# Substitutions in a nanobody modelled against a hemerythrin-like protein

The target was a hemerythrin-like domain-containing protein from Actinomycetota.

Target sequence: MCSYCGCKDIDLIGRYMDEHEQLVNELGILRRACDKQDLDAVQAACAHLAGLMQPHFDSEERSLFAVLREDEDFTEHVDDLCAEHGDLWGLFDAVKQGDFGGYKAFEDRLRVHMDREDNGLFPAAAVSLDGPSWERIMELA

Starting nanobody, numbered sequentially rather than by an antibody scheme: QVQLQESGGGLVQAGGSLRLSCAASGSITRHNAMGWYRQAPGKQREFVAISIGRIKAAAGSVKGRFTISRDNAKNTVYLQMNSLEPEDTAVYYCNVNPGRSEYWGQGTQVTVSA

Computed backbone of the complex, before any changes:
Amino acid sequence: MCSYCGCKDIDLIGRYMDEHEQLVNELGILRRACDKQDLDAVQAACAHLAGLMQPHFDSEERSLFAVLREDEDFTEHVDDLCAEHGDLWGLFDAVKQGDFGGYKAFEDRLRVHMDREDNGLFPAAAVSLDGPSWERIMELA
Amino acid sequence: QVQLQESGGGLVQAGGSLRLSCAASGSITRHNAMGWYRQAPGKQREFVAISIGRIKAAAGSVKGRFTISRDNAKNTVYLQMNSLEPEDTAVYYCNVNPGRSEYWGQGTQVTVSA
């Protein structure tokens, strides 16, 4: 669990992890709306969830991921995580358009994605990047 | 679904070395994070090192002294611990996080005497 690494104490990582908790809370709202097959509730939950997902993914891609990608040891893993953002939008769009049974696949994939960041990339980044790199990341975030 | 078994701990004098091993059973790939954590008496568990694909990273307190390595064919991660000091005394835990579930080993005791 990332609380063991001290990486949450880095301001940006702490922010991203808090945003992950917000996404998890919104997934619960969306799940209940999908279970009821309530299209209006689903679309309202999707609007709120997109409002969280879009700035979160954009910030990661333009800042932390961009800087980490410069390190050849990180490039493949960061590219995989970035591609998952695209996959998640595809699953999200299907649920928003009324494929309510698709919610489980979307939730599972989003939770796995966030876990690979919280318990993989973020700890590794926290111990690998130096101060100047973090300053650059924070300016781009 | 994944079980982890640490080994290689023991008693060693300050300045000495130990090599810890953690064998994973079950379905994991080289892209899944495998790591080492430790917990000293009265302290919280803390991060030591992590291996994800080509990524190998260690906490600042052990950087230069501890090296993580991995044999993906054996689903085994290693921690080479050199220049051991009494403050390295702890139970060392292996961790793998292949998705929504988090798996931990039982721990192996490392004791460094002055």

All structures and binding outcomes here were predicted by computer, and none was checked by experiment.

## 1. Glutamine in place of Asn97

With glutamine in place of Asn97 in CDR3, the binder was predicted to hold the target far less firmly. Asparagine had rested against the target's Asn119, whereas the variant could not be placed with confidence. Glutamine has the same amide on a longer stem, so reach may have mattered. The starting sequence remained the working design.

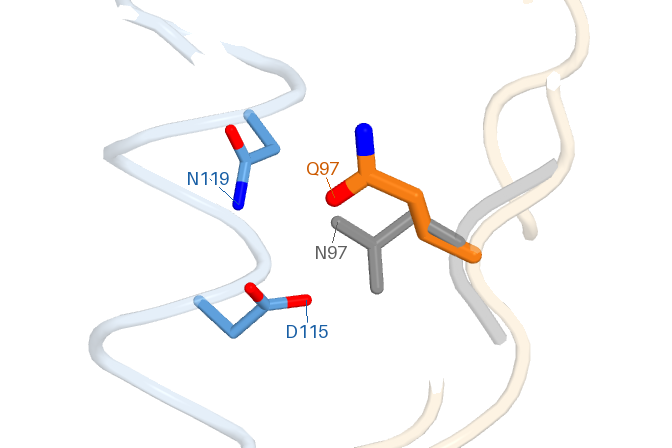
Glutamine in place of Asn97 near target Asp115 and Asn119, with the old side chain gray, the new one orange and target residues blue. Here and below, any dashes link polar atoms that lie close in one sampled model; only those that persist from model to model count as bonds in the text.

## 2. Lysine in place of Arg30, valine in place of Arg54

Under lysine in place of Arg30 and valine in place of Arg54, the modelled interface became much weaker. Arg30 in CDR1 had formed a salt bridge with target Glu76, and Arg54 in CDR2 had lain against target Asp73. Valine removed a positive charge beside an acidic patch, but no reliable pose emerged and neither substitution could be singled out. Both were dropped.

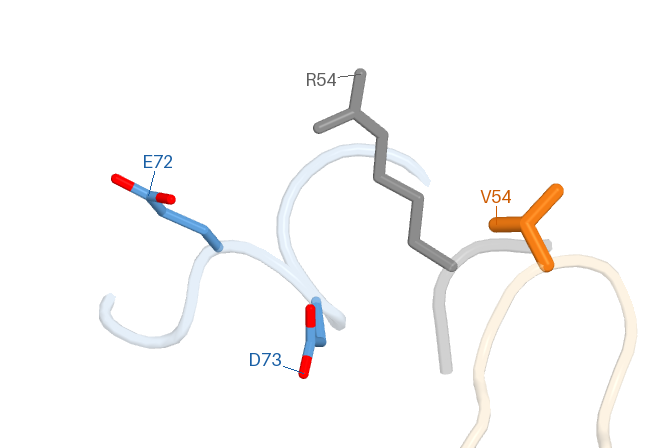
Valine in place of Arg54, with target Glu72 and Asp73.

## 3. Serine in place of Pro98, glutamine in place of Glu102

With serine in place of Pro98 and glutamine in place of Glu102, both in CDR3, the binder appeared in the prediction to outbind the working design. Glu102 had only grazed target Met1, but glutamine packed against target Asn119 and hydrogen-bonded to it. An amide can both donate and accept hydrogen bonds, which suits an asparagine partner.

Position 98 made no lasting contact either way, though losing proline could have relaxed the loop, so the credit could not be divided. Binder Ile50 lost its packing on target Gly120, as did binder Arg100 on target Arg111. This variant became the working design.

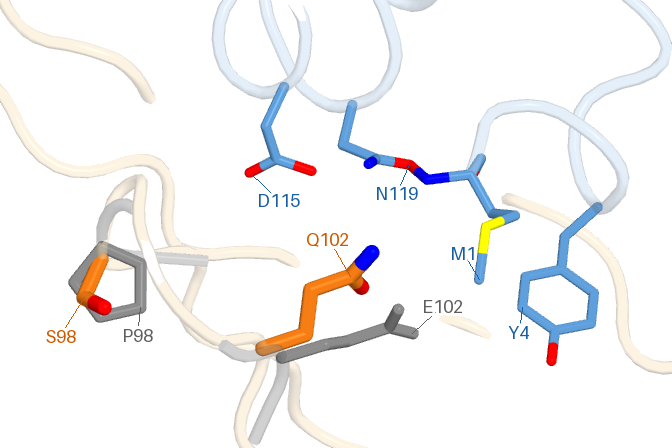
Serine in place of Pro98 and glutamine in place of Glu102, with target Met1, Tyr4, Asp115 and Asn119.

## 4. Tryptophan in place of His31

Tryptophan in place of His31 in CDR1 brought a large loss in predicted engagement of the target. The larger ring packed on target Glu76 and His77, which histidine had only brushed, but the binder shifted. Binder Ala33 and Ile52 gained contacts, while framework Arg45 and Phe47 lost their hold on target Tyr4 and Cys5. The extra bulk probably bought local packing at the expense of that framework anchor. Histidine stayed.

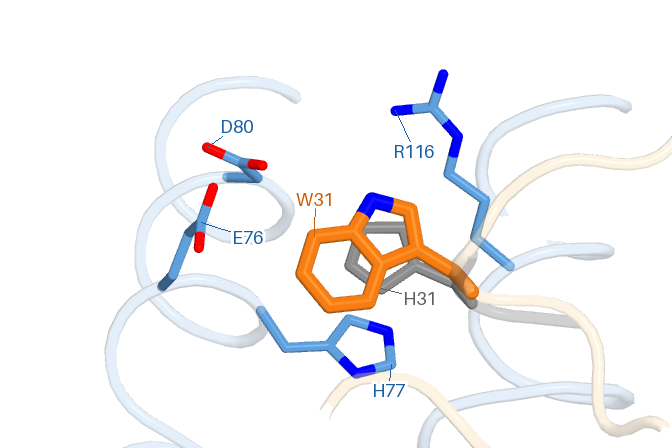
Tryptophan in place of His31, with target Glu76, His77, Asp80 and Arg116.

## 5. Tryptophan in place of His31, valine in place of Lys56

Tryptophan in place of His31, joined by valine in place of Lys56, gave a steep fall in computed affinity. Position 56 in CDR2 had no steady partner before or after. Tryptophan again settled on target Glu76 and His77, the pose moved, and the same framework contacts disappeared. A new hydrogen bond from binder Asn32 to target Asp115 did not compensate. Tryptophan alone had behaved similarly, making it the likely cause, and neither substitution was kept.

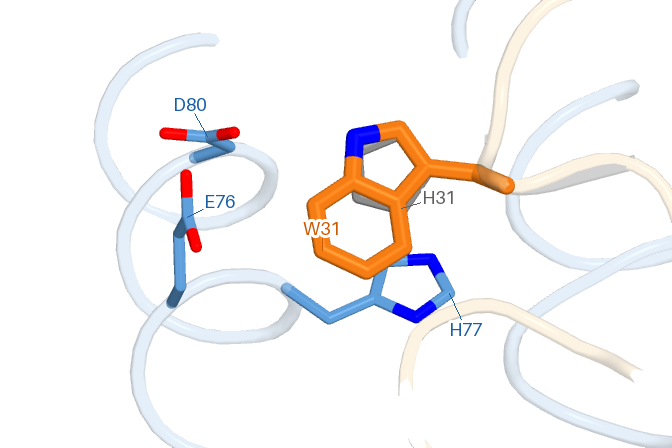
Tryptophan in place of His31, with target Glu76, His77 and Asp80.

## 6. Isoleucine in place of Asn97

With isoleucine in place of Asn97, the binder's predicted grip was far looser. In the working design, Asn97 now hydrogen-bonded to target Asp115. A branched hydrocarbon side chain cannot supply that bond, and this may be why the variant found no dependable pose. Asparagine was retained.

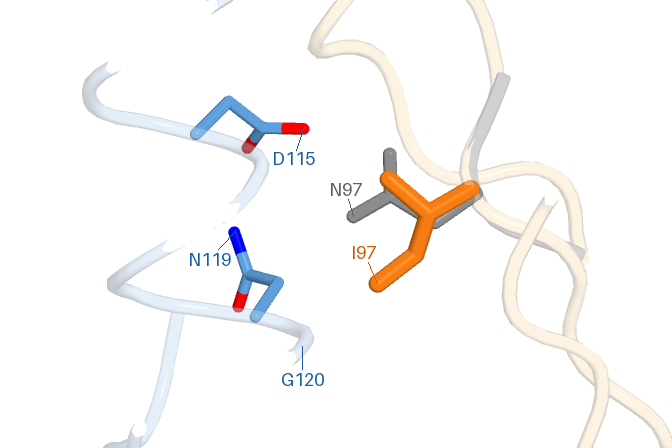
Isoleucine in place of Asn97, with target Asp115, Asn119 and Gly120.

## 7. Glutamine in place of Asn97

Under glutamine in place of Asn97, this time alongside Ser98 and Gln102, the computed interface weakened sharply. Glutamine lay against target Asn119 and Pro123 instead of bonding to Asp115. The pose shifted, breaking the salt bridge from binder Arg30 to target Glu76 and taking binder Tyr37 and Arg45 off target Tyr4. The site seemed to need a short side chain as well as a polar one. The variant was set aside.

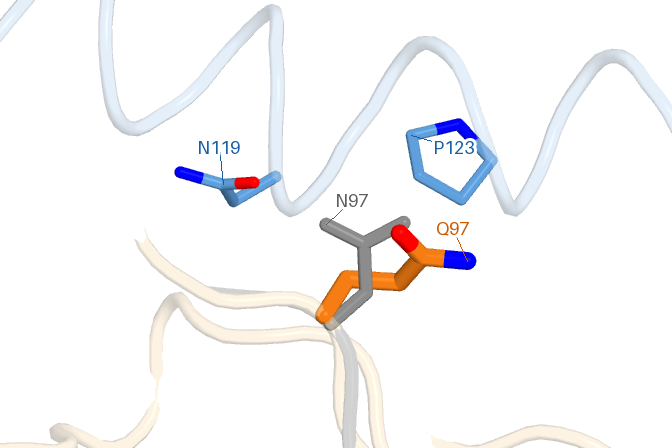
Glutamine in place of Asn97, with target Asn119 and Pro123.

## 8. Valine in place of Ile28

With valine in place of Ile28 in CDR1, the binder was predicted to underperform the working design. Neither residue touched the target consistently, although binder Arg100 lost its salt bridge with target Asp108. The contacts did not explain how this small trim had its effect. Isoleucine stayed.

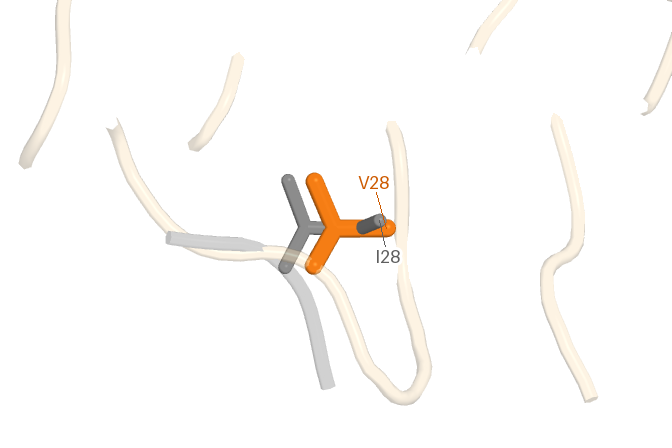
Valine in place of Ile28, with no target residue near enough to be drawn.

## 9. Serine in place of Gly99

The predicted outcome of serine in place of Gly99 in CDR3 was a loss of engagement. Glycine had skimmed target Arg111, Val112, Asp115 and Arg116, while serine met target Asp80 in a shifted pose. Binder His31 and Tyr37 gained contacts, but the Arg30 salt bridge went, along with the hold of framework Arg45 and Phe47 on target Tyr4. Having no side chain, glycine may have let the loop lie close to the helix. It was retained.

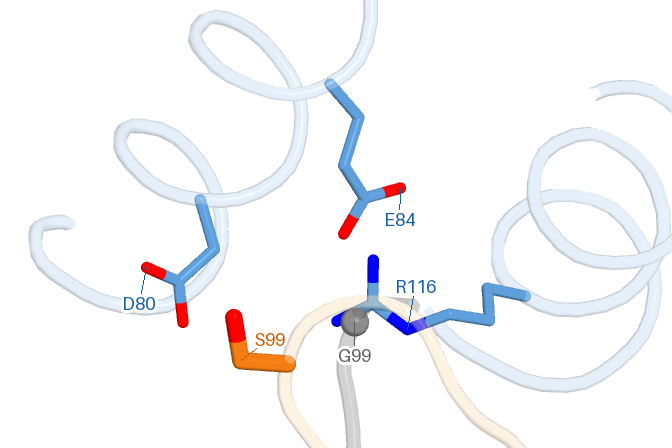
Serine in place of Gly99, with target Asp80, Glu84 and Arg116.

## 10. Glycine in place of Asn32, glutamine in place of Ala57

The variant with glycine in place of Asn32 and glutamine in place of Ala57 showed a large drop in modelled affinity. Asn32 in CDR1 had no regular partner, while Ala57 in CDR2 had sat against target Ala124. Glutamine might have crowded that close fit, or glycine might have loosened CDR1, but the pose was too uncertain to tell. Both were discarded.

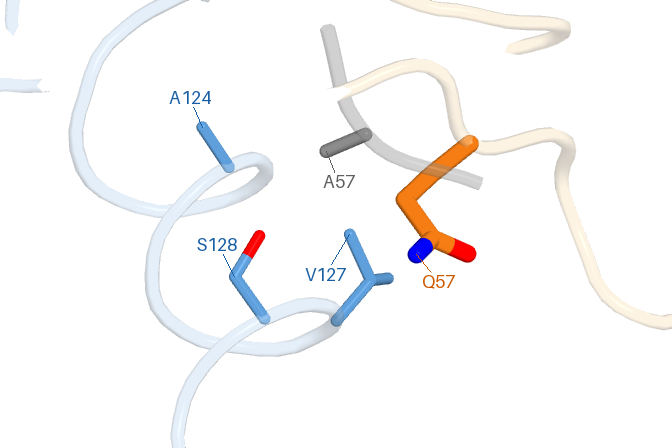
Glutamine in place of Ala57, with target Ala124, Val127 and Ser128.

## 11. Lysine in place of Arg30, leucine in place of Asn97

With lysine in place of Arg30 and leucine in place of Asn97, the binder was expected to hold the target much more weakly. No trustworthy pose was found. Lysine kept the charge that had paired with target Glu76, whereas leucine could not reproduce the hydrogen bond to target Asp115. Earlier variants cast suspicion on position 97, though lysine's share was unknown. The working design was unchanged.

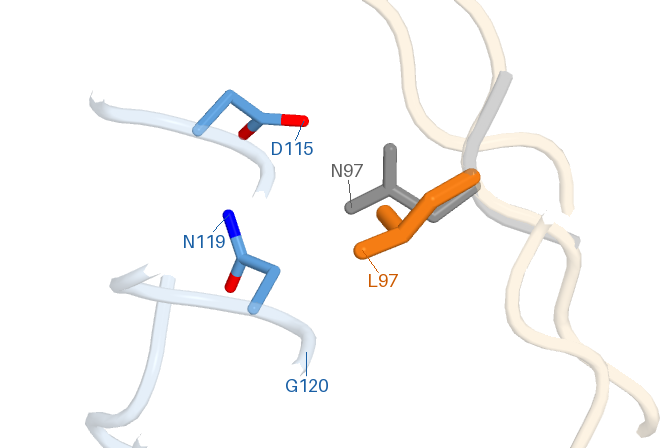
Leucine in place of Asn97, with target Asp115, Asn119 and Gly120.

## 12. Tyrosine in place of Arg100

Under tyrosine in place of Arg100 in CDR3, the predicted interface became stronger. Arginine had formed a salt bridge with target Asp108, while tyrosine packed against target Arg111, Val112 and Asp115. Binder Asn97 also switched its hydrogen bond from target Asp115 to the backbone of target Asn119.

An aromatic ring can cover a valine and the hydrocarbon stems of charged residues, and it brings no positive charge close to target Arg111. These advantages plausibly outweighed the lost salt bridge. This variant became the working design.

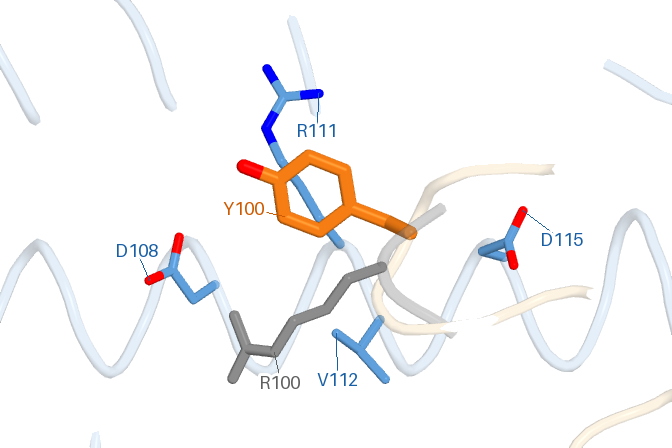
Tyrosine in place of Arg100, with target Asp108, Arg111, Val112 and Asp115.

## 13. Glutamate in place of Ala33, histidine in place of Tyr100

With glutamate in place of Ala33 and histidine in place of Tyr100, the modelled binder fell far short of the working design. Ala33 in CDR1 had lightly touched target Asn119 and Gly120, and glutamate formed a salt bridge with target Arg116. Histidine, however, only grazed target Val112, giving up tyrosine's broad packing. Binder Ile50 left target Ala124, and binder Lys63 and Asn97 lost their hydrogen bonds to the target backbone. Either substitution could have been responsible, and neither was kept.

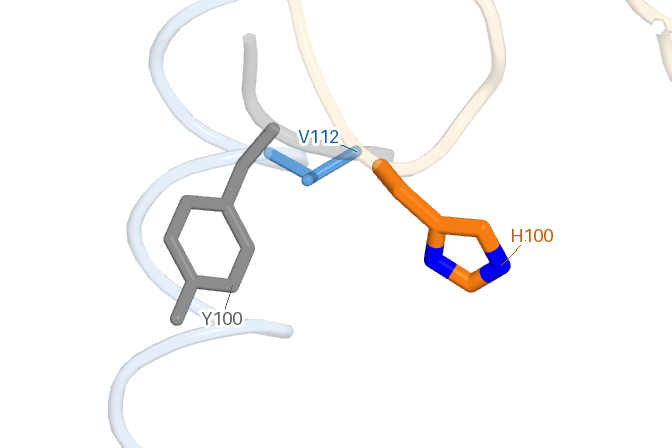
Histidine in place of Tyr100, with target Val112.

## 14. Tryptophan in place of His31, glutamine in place of Ala57

Tryptophan in place of His31 with glutamine in place of Ala57 caused a large decline in predicted engagement. Tryptophan once more packed on target Glu76 and His77 in a displaced pose. Glutamine gave up alanine's seat on target Ala124 and scarcely reached Val127. Despite gains at binder Ala33 and Ile52, binder Phe47 came off target Cys5 and Val127, and binder Ile50 off target Ala124. The pattern resembled that of tryptophan alone, and the pair was dropped.

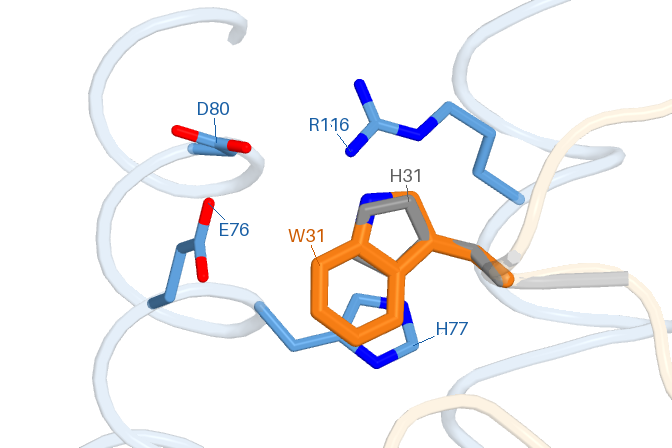
Tryptophan in place of His31, with target Glu76, His77, Asp80 and Arg116.

## 15. Lysine in place of Arg54, glutamine in place of Asn97

For lysine in place of Arg54 and glutamine in place of Asn97, computed affinity was far lower. Arg54 had by now formed salt bridges with target Glu72 and Asp73, but lysine merely lay against Asp73. Glutamine traded the bond to target Asn119 for a hydrogen bond to target Arg116 and packing there and on His77. The binder adopted a different pose, so these contacts reflected a rearranged complex. Glutamine had already fared poorly alone, which left lysine's role unclear. Neither was carried forward.

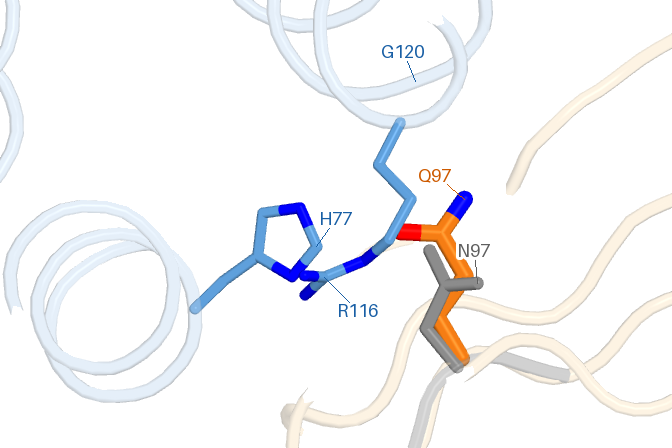
Glutamine in place of Asn97, with target His77, Arg116 and Gly120.

## 16. Valine in place of Ile52

With valine in place of Ile52 in CDR2, the binder was predicted to hold the target less firmly. Isoleucine had spanned target His77 and Gly120, while valine, one carbon smaller, packed only on Gly120. The pose shifted, costing binder Arg54 its salt bridges and binder Phe47 its contact with target Cys5. Isoleucine's extra reach probably helped seat the loop, and it was retained.

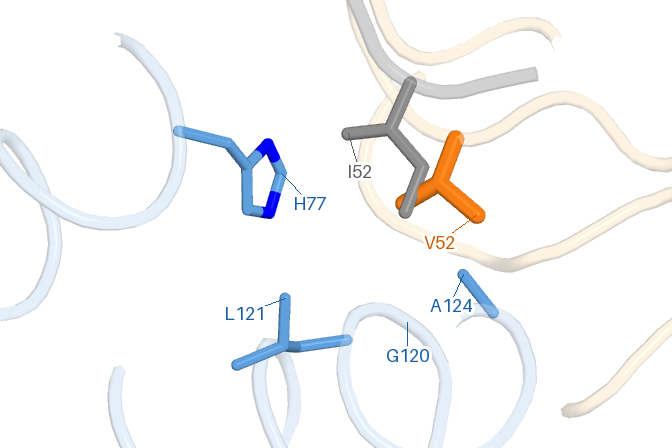
Valine in place of Ile52, with target His77, Gly120, Leu121 and Ala124.

## 17. Lysine in place of Arg54, glutamine in place of Ala57

Under lysine in place of Arg54 and glutamine in place of Ala57, the modelled interface became far weaker. In a different pose, lysine paired with target Glu76 instead of Glu72 and Asp73. Glutamine left target Ala124, hydrogen-bonded to target Asp73 and packed on Phe74 and Ser128. The new polar contacts apparently could not replace the original fit of CDR2. Both substitutions were discarded.

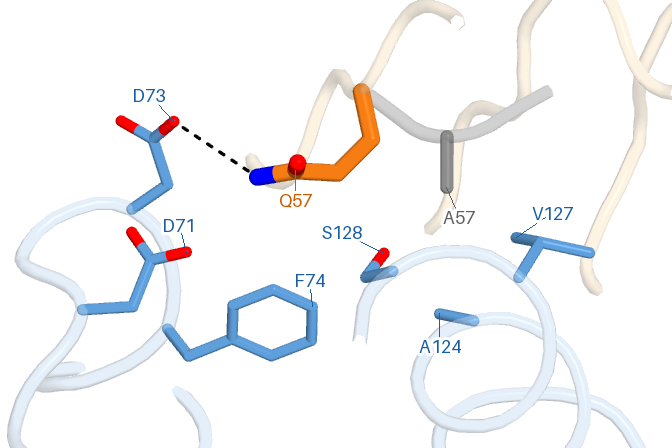
Glutamine in place of Ala57, with target Asp71, Asp73, Phe74, Ala124, Val127 and Ser128.

## The final design and what the target wants

The best design was variant 12, with serine in place of Pro98, tyrosine in place of Arg100 and glutamine in place of Glu102. Its interface was modelled with confidence, and its predicted binding was far better than that of the starting nanobody.

Final sequence: QVQLQESGGGLVQAGGSLRLSCAASGSITRHNAMGWYRQAPGKQREFVAISIGRIKAAAGSVKGRFTISRDNAKNTVYLQMNSLEPEDTAVYYCNVNSGYSQYWGQGTQVTVSA

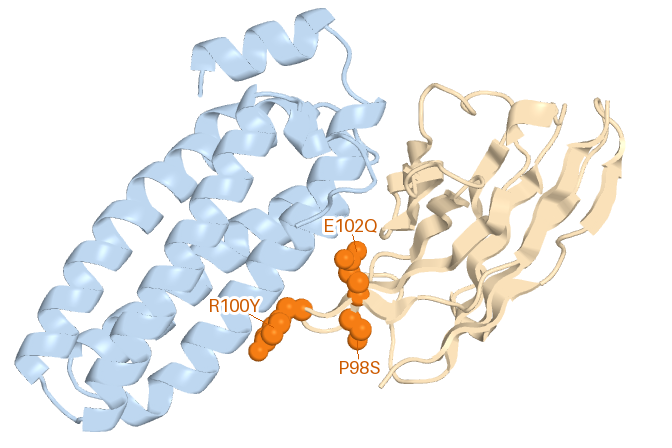
The final complex, with the target pale blue, the binder pale orange and the side chains that differ from the start as orange spheres.

In CDR3, the predictions favored an aromatic tyrosine at position 100, lying over target Arg111, Val112 and Asp115. Around target Asn119 they favored amides, with a short asparagine at binder position 97 and a glutamine at 102, the latter tested only together with Ser98.

In CDR2, they favored isoleucine at 52 to span target His77 and Gly120. Beside it, binder Ile50 and Ala57 met target Ala124, and binder Ile55 covered target Phe74 and His77. Binder Arg30 and Arg54 matched the target's acidic Glu76, Glu72 and Asp73. Positions 30, 54 and 57 were changed only in pairs, so their individual needs were less certain.

The framework, never varied, carried much of the interface too. Binder Tyr37, Arg45, Phe47 and Trp104 gathered around target Tyr4, and binder Lys63 bonded to the backbone of target Val127.

The predictions argued against tryptophan at binder position 31, longer or hydrophobic side chains at 97, serine at 99, and trimming the isoleucine at 28 or 52. Above all, they favored additions that preserved the pose, since new contacts did not pay when they came with the loss of the hold on target Tyr4 and Cys5.